Side-chain recognition in a nanobody designed against Anabaena CcbP

CcbP is a calcium-binding protein from the cyanobacterium Anabaena. The site considered here is an acidic surface of helices and adjoining loops, where aspartates and glutamates lie among threonines, tyrosines and a few aliphatic side chains.

The target sequence is: MTRPDKDEEREERIHMEIIVDAYGPEEQATSWYTYLSDTLQFPFSARCAVRHTTSPLEPGEVVKVVAMAPDEVCEHDMLVSIQWNRRQFAVPLIQLEGLQVDEEARQAIEDWQYWVNRGYAL

The starting binder, a nanobody (VHH), is: EVQLVESGGGLVQPGGSLTLSCAASGFLDSSYSMAWYRQAPGKKRELVAYINIKGEPSYMKSVKGRFTISRDNAKNSVYLQMNSLRAEDTAVYYCAARLRDGRYPYWGQGTLVTVSS

Structure prediction before any mutation:
Amino acid sequence: MTRPDKDEEREERIHMEIIVDAYGPEEQATSWYTYLSDTLQFPFSARCAVRHTTSPLEPGEVVKVVAMAPDEVCEHDMLVSIQWNRRQFAVPLIQLEGLQVDEEARQAIEDWQYWVNRGYAL
Amino acid sequence: EVQLVESGGGLVQPGGSLTLSCAASGFLDSSYSMAWYRQAPGKKRELVAYINIKGEPSYMKSVKGRFTISRDNAKNSVYLQMNSLRAEDTAVYYCAARLRDGRYPYWGQGTLVTVSS
Repeated sequence: MTRPDKDEEREERIHMEIIVDAYGPEEQATSWYTYLSDTLQFPFSARCAVRHTTSPLEPGEVVKVVAMAPDEVCEHDMLVSIQWNRRQFAVPLIQLEGLQVDEEARQAIEDWQYWVNRGYAL
Repeated sequence: EVQLVESGGGLVQPGGSLTLSCAASGFLDSSYSMAWYRQAPGKKRELVAYINIKGEPSYMKSVKGRFTISRDNAKNSVYLQMNSLRAEDTAVYYCAARLRDGRYPYWGQGTLVTVSS
């Protein structure tokens, strides 16, 4: 997997607006969680874009994202709750593309994808 | 134009309690989230607790179970109830706010909490 080129404008925005004063992994995880929780407007539709070993979703499946998963399970990854056949499952946000989401939500999903794809740890 | 004003800091003994308040103005019709940060002498400023736009709280592990963040949207205020205070909780406490559209954090001027015998 090829790491995306560094995007200096996105880097500056992430550090100045999202992970402000977050110097360790716990603070960064909480900062990402709160940013995504506030910026994503639930519910929204999403499509699975990639297979992930901890998720039953297959690429191409469309799901309804109804919330962030509880913060206790988001210490190392950002998970969202999806509604599937009257049940809810937590799946990694990284595997999803938002469908018909507003500009702020799209940017937030892309910010998280950038962070993960750059190999930055939580 | 956004202004945040903290109050409620002071001197308290270990094991004691204190309630901090943060009054917000200038947000008009915008939705915002609020956080409490703190900075101890010689240390970096660190997140303590966060309350999102929907009123759902999150806490750092160092304070979970001892501190409670809450908000009163009618008064545009956020509170931090601090219980079972310890010497390591001594710090200047800052409230911060973030708009969904603006994303730039706004900061208060801070209120000093000292936990000492």

Residues are numbered sequentially along each chain, not by an antibody scheme. All structures and outcomes here come from computed predictions, not from measurement.

At the start, the binder's framework forms salt bridges from Arg45, Lys61 and Lys64 to target Asp21, Glu75 and Glu72, respectively. Of its complementarity-determining regions (CDRs), CDR1 and CDR2 meet target Asp38, while CDR3 reaches from target Glu17 to Glu104. Each step makes one mutation in the running best, initially this starting design.

1. Arg100→Ser changes a CDR3 residue that forms salt bridges with target Asp102 and Glu104, lies against Thr39 and Gln41, and hydrogen-bonds to the Thr39 backbone. The variant scores far below the start. No reliable binding geometry emerges for it. Serine has neither the reach nor the charge of arginine, so the mutation probably removes an anchor on this acidic patch.

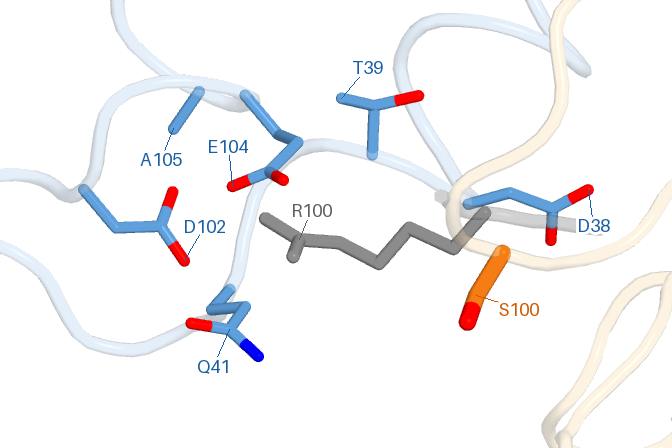
Arg100→Ser laid onto the earlier pose near target Thr39, Asp102 and Glu104, with the old side chain gray, the new one orange and target residues blue. Dashes in these pictures mark polar contacts in a single prediction; the text counts only contacts that most of the models share.

2. Tyr50→Gln replaces a CDR2 residue that rests on target Thr34 and hydrogen-bonds to Asp38. The mutation is predicted to be deleterious, and the binder cannot be placed with confidence. Glutamine can form hydrogen bonds, but it may be a poor substitute for a rigid ring that holds a polar group in position.

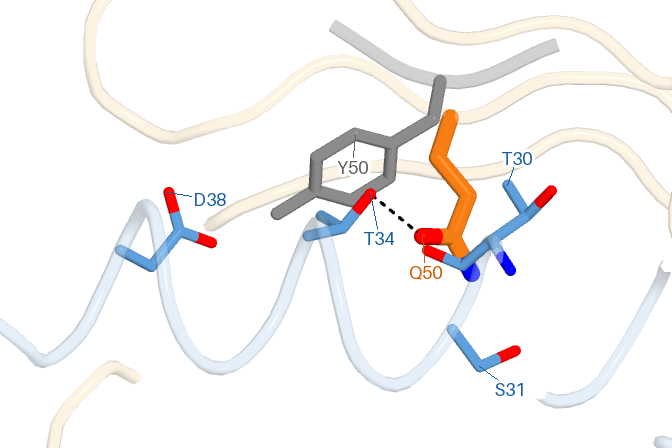
Tyr50→Gln beside target Thr30, Ser31, Thr34 and Asp38.

3. Gly102→Leu adds a side chain where CDR3 only grazes target Glu17. This variant ranks worse than the start. Its docking is uncertain, so contacts offer no explanation, although the loop may depend on the small size or backbone freedom of glycine.

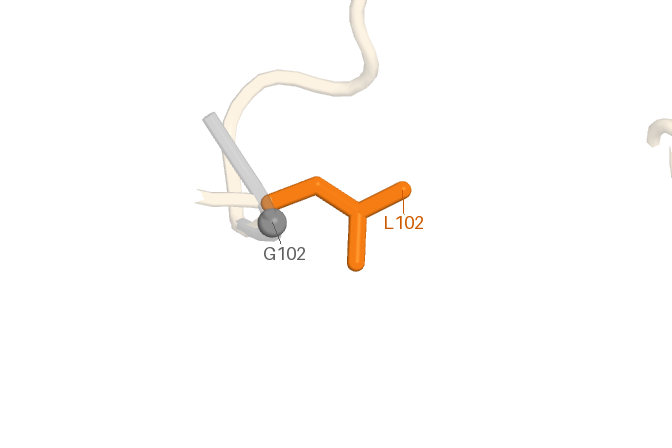
Gly102→Leu, with no target residue near enough to draw.

4. Asp101→Tyr alters a CDR3 residue in marginal contact with target Glu104. The result is expected to be a far weaker binder, and the start remains the running best. Removing a negative charge near a glutamate might seem helpful, but tyrosine yields no dependable model of the complex, and the cause of the loss is unresolved.

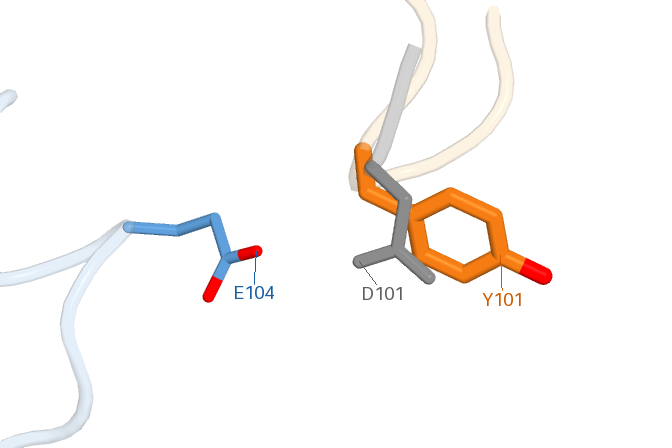
Asp101→Tyr near target Glu104.

5. Ser58→Ile exchanges a CDR2 residue that hydrogen-bonds to target Asp71 for a branched hydrocarbon. It scores above the start and becomes the running best. Ile58 fits against target Tyr33 and Asp71. Elsewhere the binder gains packing at target Val20 and Asp21, while its Asn52 and Ile53 lose contacts with Ser37 and Asp38. Covering the target's tyrosine ring plausibly outweighs the lost polar interactions.

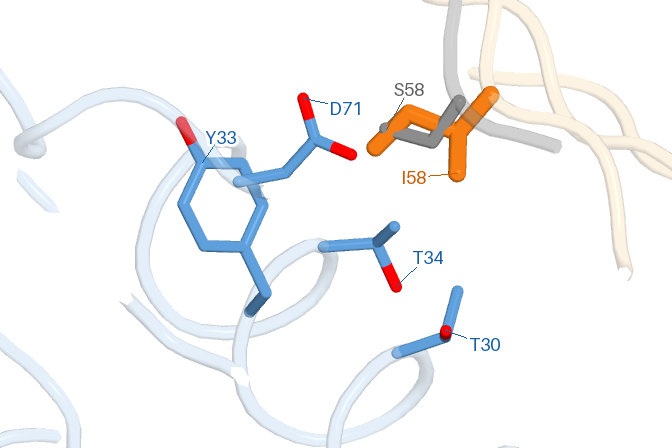
Ser58→Ile among target Thr30, Tyr33, Thr34 and Asp71.

6. Arg100→Lys keeps the positive charge of the residue that bridges to target Asp102 and Glu104 and bonds to the Thr39 backbone. The variant ranks worse than the running best. Lysine only brushes target Asp38, Thr39 and Gln41, forming neither salt bridge. Charge alone appears insufficient, perhaps because arginine's broad guanidinium group can engage more partners at once.

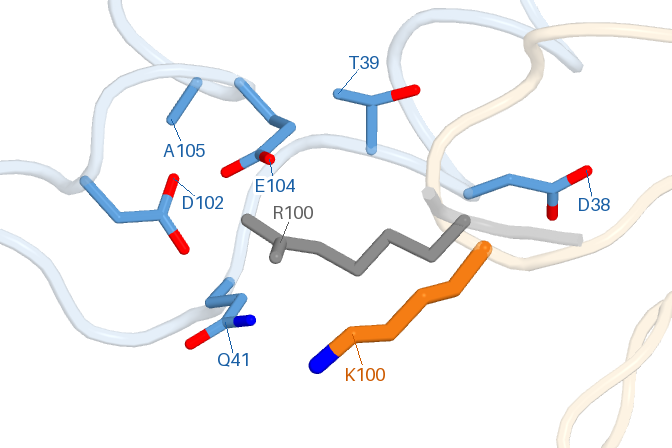
Arg100→Lys with target Asp38, Thr39, Gln41, Asp102 and Glu104.

7. Asp29→Phe affects a CDR1 position with no persistent target contact. The mutation is predicted to be beneficial and is carried forward. Phe29 makes no steady contact either, but binder Lys64 regains its salt bridge to target Glu72, and binder Arg103 and Tyr104 meet target Glu17 and Val20. Binder Tyr37 and Trp107 lose packing. Any benefit seems indirect, possibly through loop conformation or reduced negative charge facing an acidic protein.

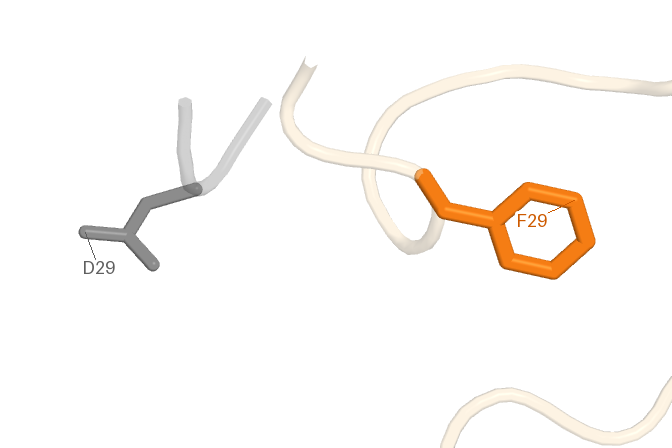
Asp29→Phe with the old binder laid onto the new pose and no target residue close enough to draw.

8. Tyr50→Phe removes the hydroxyl from a residue that contacts target Thr34 and Asp38 and hydrogen-bonds to the latter. The variant scores far below the running best. The ring still touches both residues, but the hydrogen bond is gone, as is one from binder Arg98 to the target Ile18 backbone. This suggests that the hydroxyl matters considerably in this pose.

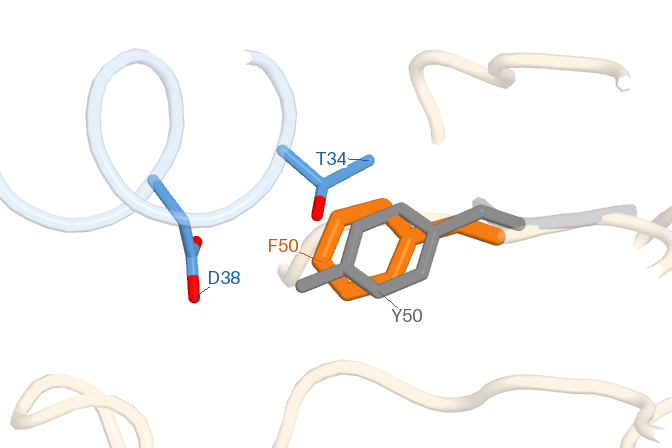
Tyr50→Phe against target Thr34 and Asp38.

9. Gly102→His places an imidazole where the binder lightly touches target Glu17, Ile18 and Tyr35. It is predicted to be strongly deleterious. Histidine scarcely reaches Glu17. Binder Arg103 gains a salt bridge to that glutamate, but binder Arg98 loses its hold on target Thr34 and Tyr35, and Arg45 its packing on target Asp21. The added bulk probably disturbs the loop while contributing little itself.

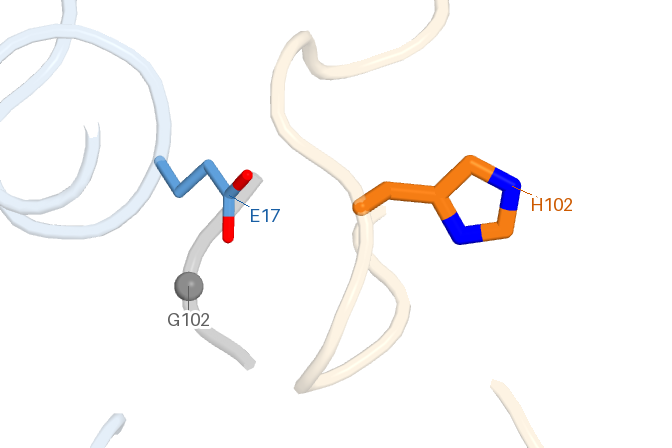
Gly102→His near target Glu17, with the old binder laid onto the new pose.

10. Tyr50→Glu puts a carboxylate in place of the phenol that lies on target Thr34 and bonds to Asp38. A far weaker binder is expected, and its position on the target is uncertain. Loss of the ring and repulsion from Asp38 are both plausible causes.

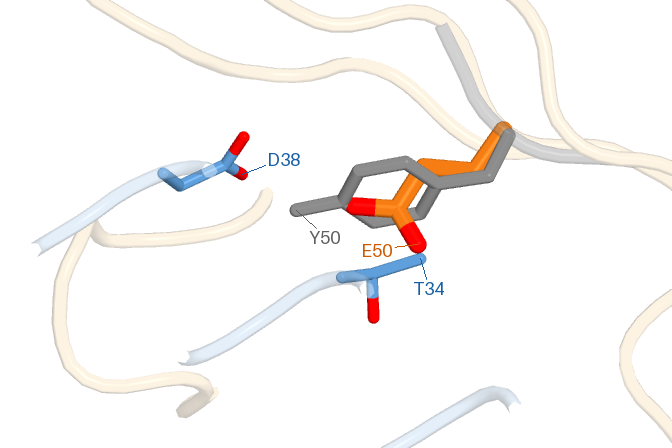
Tyr50→Glu laid onto the earlier pose beside target Thr34 and Asp38.

11. Ile58→Phe enlarges a side chain that, in the running best, sits against target Tyr33 and Thr34. The variant ranks far worse, with no trustworthy arrangement of the two proteins. Hydrophobicity is apparently not enough here, and a flat ring may fit poorly where a compact branched group is accommodated.

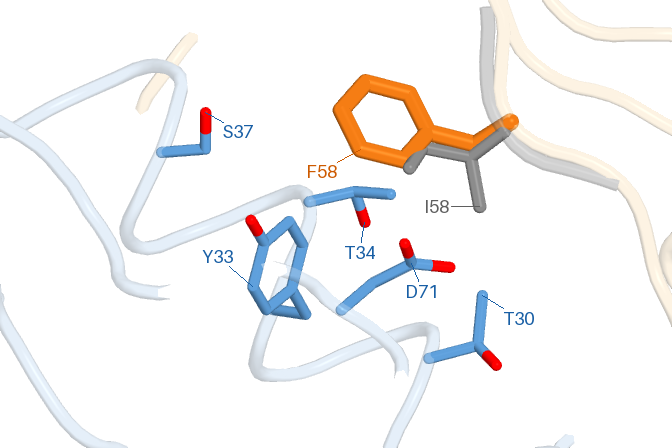
Ile58→Phe superimposed on the earlier pose near target Tyr33, Thr34 and Asp71.

12. Tyr50→Thr shortens the residue spanning target Thr34 and Asp38 while retaining a hydroxyl. It scores below the running best. Threonine hydrogen-bonds to Thr34 but does not reach Asp38. Among other changes, binder Ser33 and Arg98 lose hydrogen bonds, while Leu47 and Asn52 gain them. A hydroxyl close to the backbone seems to replace only part of what tyrosine supplies.

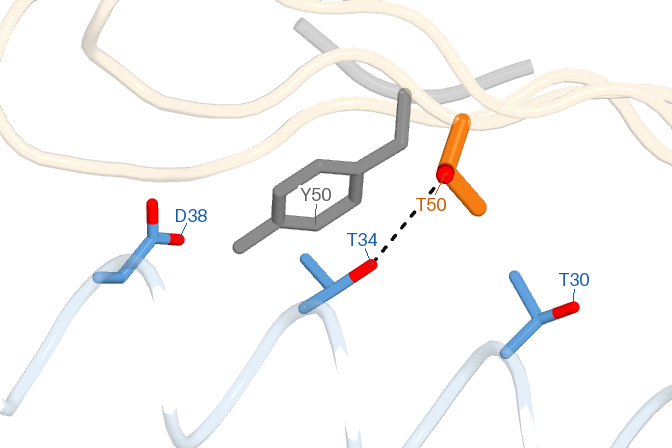
Tyr50→Thr with target Thr30, Thr34 and Asp38.

13. Asp101→Trp replaces a carboxylate lying close to the like charge of target Glu104. The variant is expected to be a stronger binder and becomes the running best. The pose shifts, and the indole lies against target Glu17, Ile18, Tyr35, Asp38 and Thr39. Binder Leu47 gains contacts with target Glu27, and Ile58 with Thr30, while binder Ser33 releases target Asp38 and Arg45 releases Asp21. Since tyrosine also removes the charge yet ranks far worse in step 4, the gain probably comes from the particular fit of the indole.

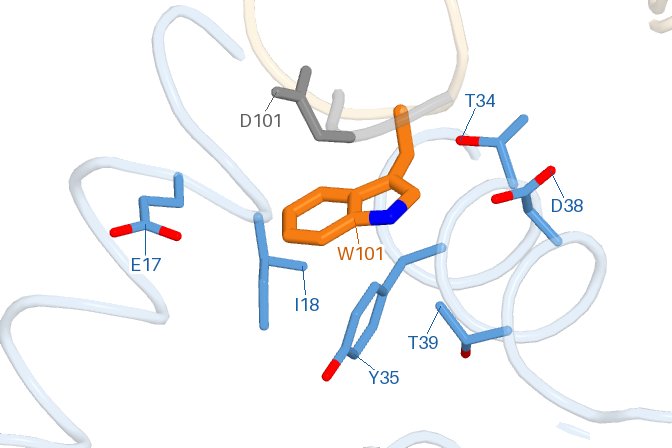
Asp101→Trp among target Glu17, Ile18, Tyr35, Asp38 and Thr39, with the old binder laid onto the new pose.

14. Arg100→Tyr changes a residue that now rests on target Asp38 and forms salt bridges with both Asp38 and Glu104. The mutation is predicted to be strongly deleterious. Tyrosine makes only glancing contact with Asp38, and binder Trp101 loses its packing on target Thr39. Even in the shifted pose, a neutral ring seems unable to stand in for arginine between carboxylates.

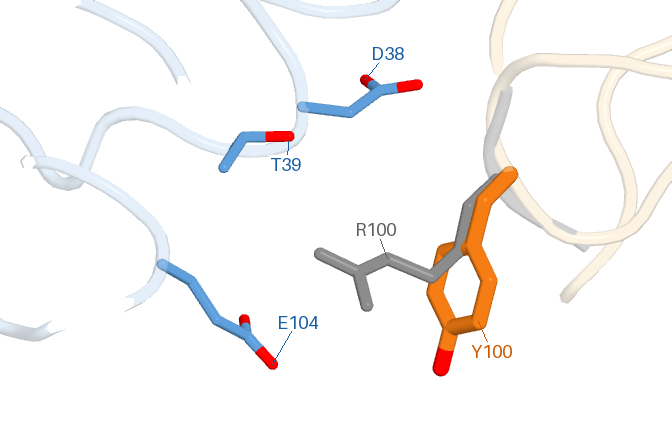
Arg100→Tyr near target Asp38, Thr39 and Glu104.

15. Gly102→Tyr introduces a large ring where the loop skims target Glu17, Ile18 and Val20. This design ranks far worse than the running best. Tyrosine just grazes target Glu17 and Glu104, and the contacts do not explain so large a drop. Together with the leucine and histidine variants, it suggests that the loop tolerates bulk poorly at this position.

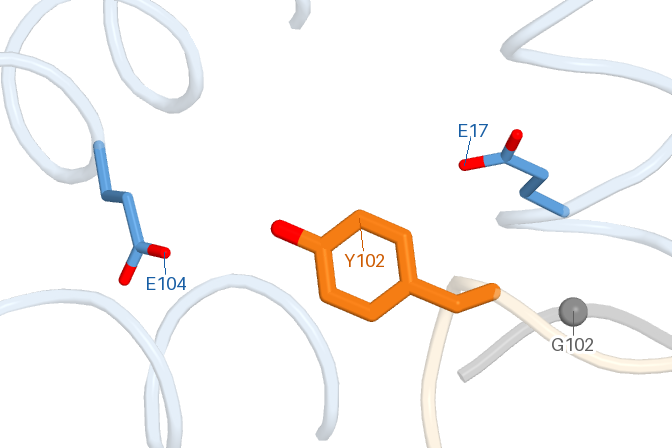
Gly102→Tyr near target Glu17 and Glu104, with the old binder superimposed on the new pose.

16. Trp101→Gln substitutes a flexible amide for the indole covering target Glu17, Ile18, Tyr35, Asp38 and Thr39. The variant scores far below the running best. Glutamine keeps only the Tyr35 contact, and binder Arg100 loses its salt bridge to target Asp38. Hydrogen bonds gained by binder Tyr50 and Gly102 apparently cannot make up for these losses.

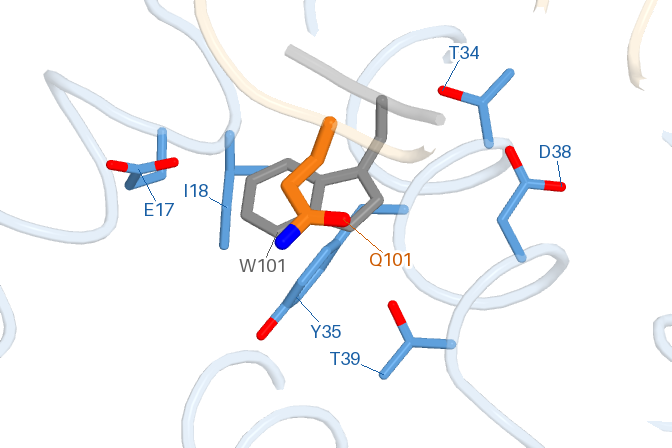
Trp101→Gln among target Glu17, Ile18, Tyr35, Asp38 and Thr39.

17. Trp101→Phe offers a single aromatic ring to the same patch that the indole covers. A far weaker binder is expected. Phenylalanine reaches target Glu17 and Tyr35 but no longer lies against Ile18, Asp38 or Thr39. The extent and shape of tryptophan's fused rings thus seem to matter more than aromatic character alone.

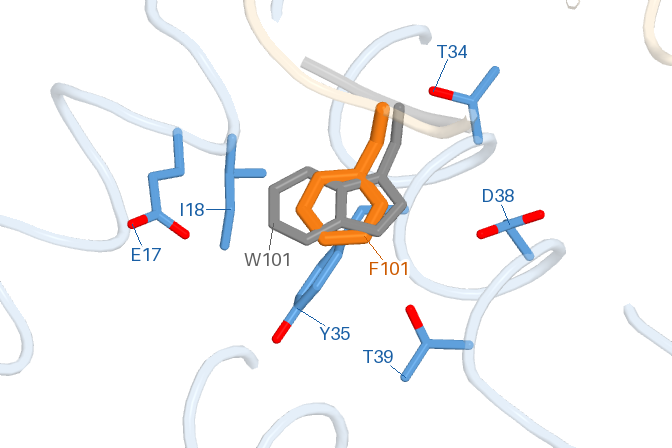
Trp101→Phe beside target Glu17, Ile18, Tyr35, Asp38 and Thr39.

18. Ile58→Tyr replaces the branched side chain now nestled against target Thr30, Tyr33 and Asp71. It ranks far worse and is not kept. Tyrosine contacts target Tyr33, Thr34 and Asp71. Some contacts appear elsewhere, but binder Lys44, Arg98 and Arg100 lose interactions with target Tyr23, Thr34 and Asp38, respectively. As with phenylalanine, the ring may be too bulky to fit without unsettling the wider interface.

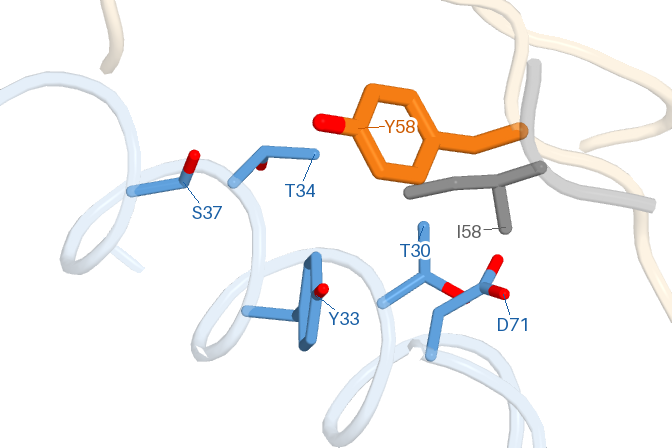
Ile58→Tyr among target Thr30, Tyr33, Thr34 and Asp71.

The best design overall comes from step 13 and carries Asp29→Phe/Ser58→Ile/Asp101→Trp. It ranks far better than the start, and its interface is predicted with confidence.

Its sequence is: EVQLVESGGGLVQPGGSLTLSCAASGFLFSSYSMAWYRQAPGKKRELVAYINIKGEPIYMKSVKGRFTISRDNAKNSVYLQMNSLRAEDTAVYYCAARLRWGRYPYWGQGTLVTVSS

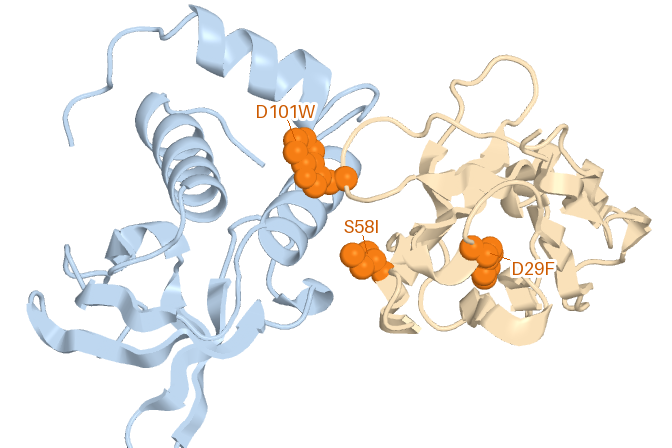
The final complex, with the target pale blue, the binder pale orange and the side chains that differ from the start as orange spheres.

Against this target, the predictions favor positive side chains at the acidic groups and closely fitted packing along the helices. In CDR3 they favor Arg100, paired with target Asp38 and Glu104, and Trp101, spread across the patch around target Ile18 and Tyr35. In CDR2 they favor Tyr50 on target Thr34 and a compact, branched Ile58 against target Thr30, Tyr33 and Asp71. Tyr50 outranks every replacement tried, although its hydrogen bond to target Asp38 is absent from the final pose. Phenylalanine is preferred to aspartate at binder position 29, for reasons that direct contacts do not reveal.

Several untested binder residues complete the modelled interface. Lys61 and Lys64 form salt bridges with target Glu75 and Glu72, Arg98 hydrogen-bonds to target Thr34, and the framework's Lys44, Leu47 and Met60 supply packing.

The predictions disfavor bulky replacements for binder Gly102, phenylalanine or tyrosine at position 58, a carboxylate at position 50, and smaller substitutes for Trp101. Even the conservative exchanges Arg100→Lys, Tyr50→Phe and Trp101→Phe are predicted to be deleterious, which suggests that this surface selects for the reach and shape of a side chain as well as its chemical class.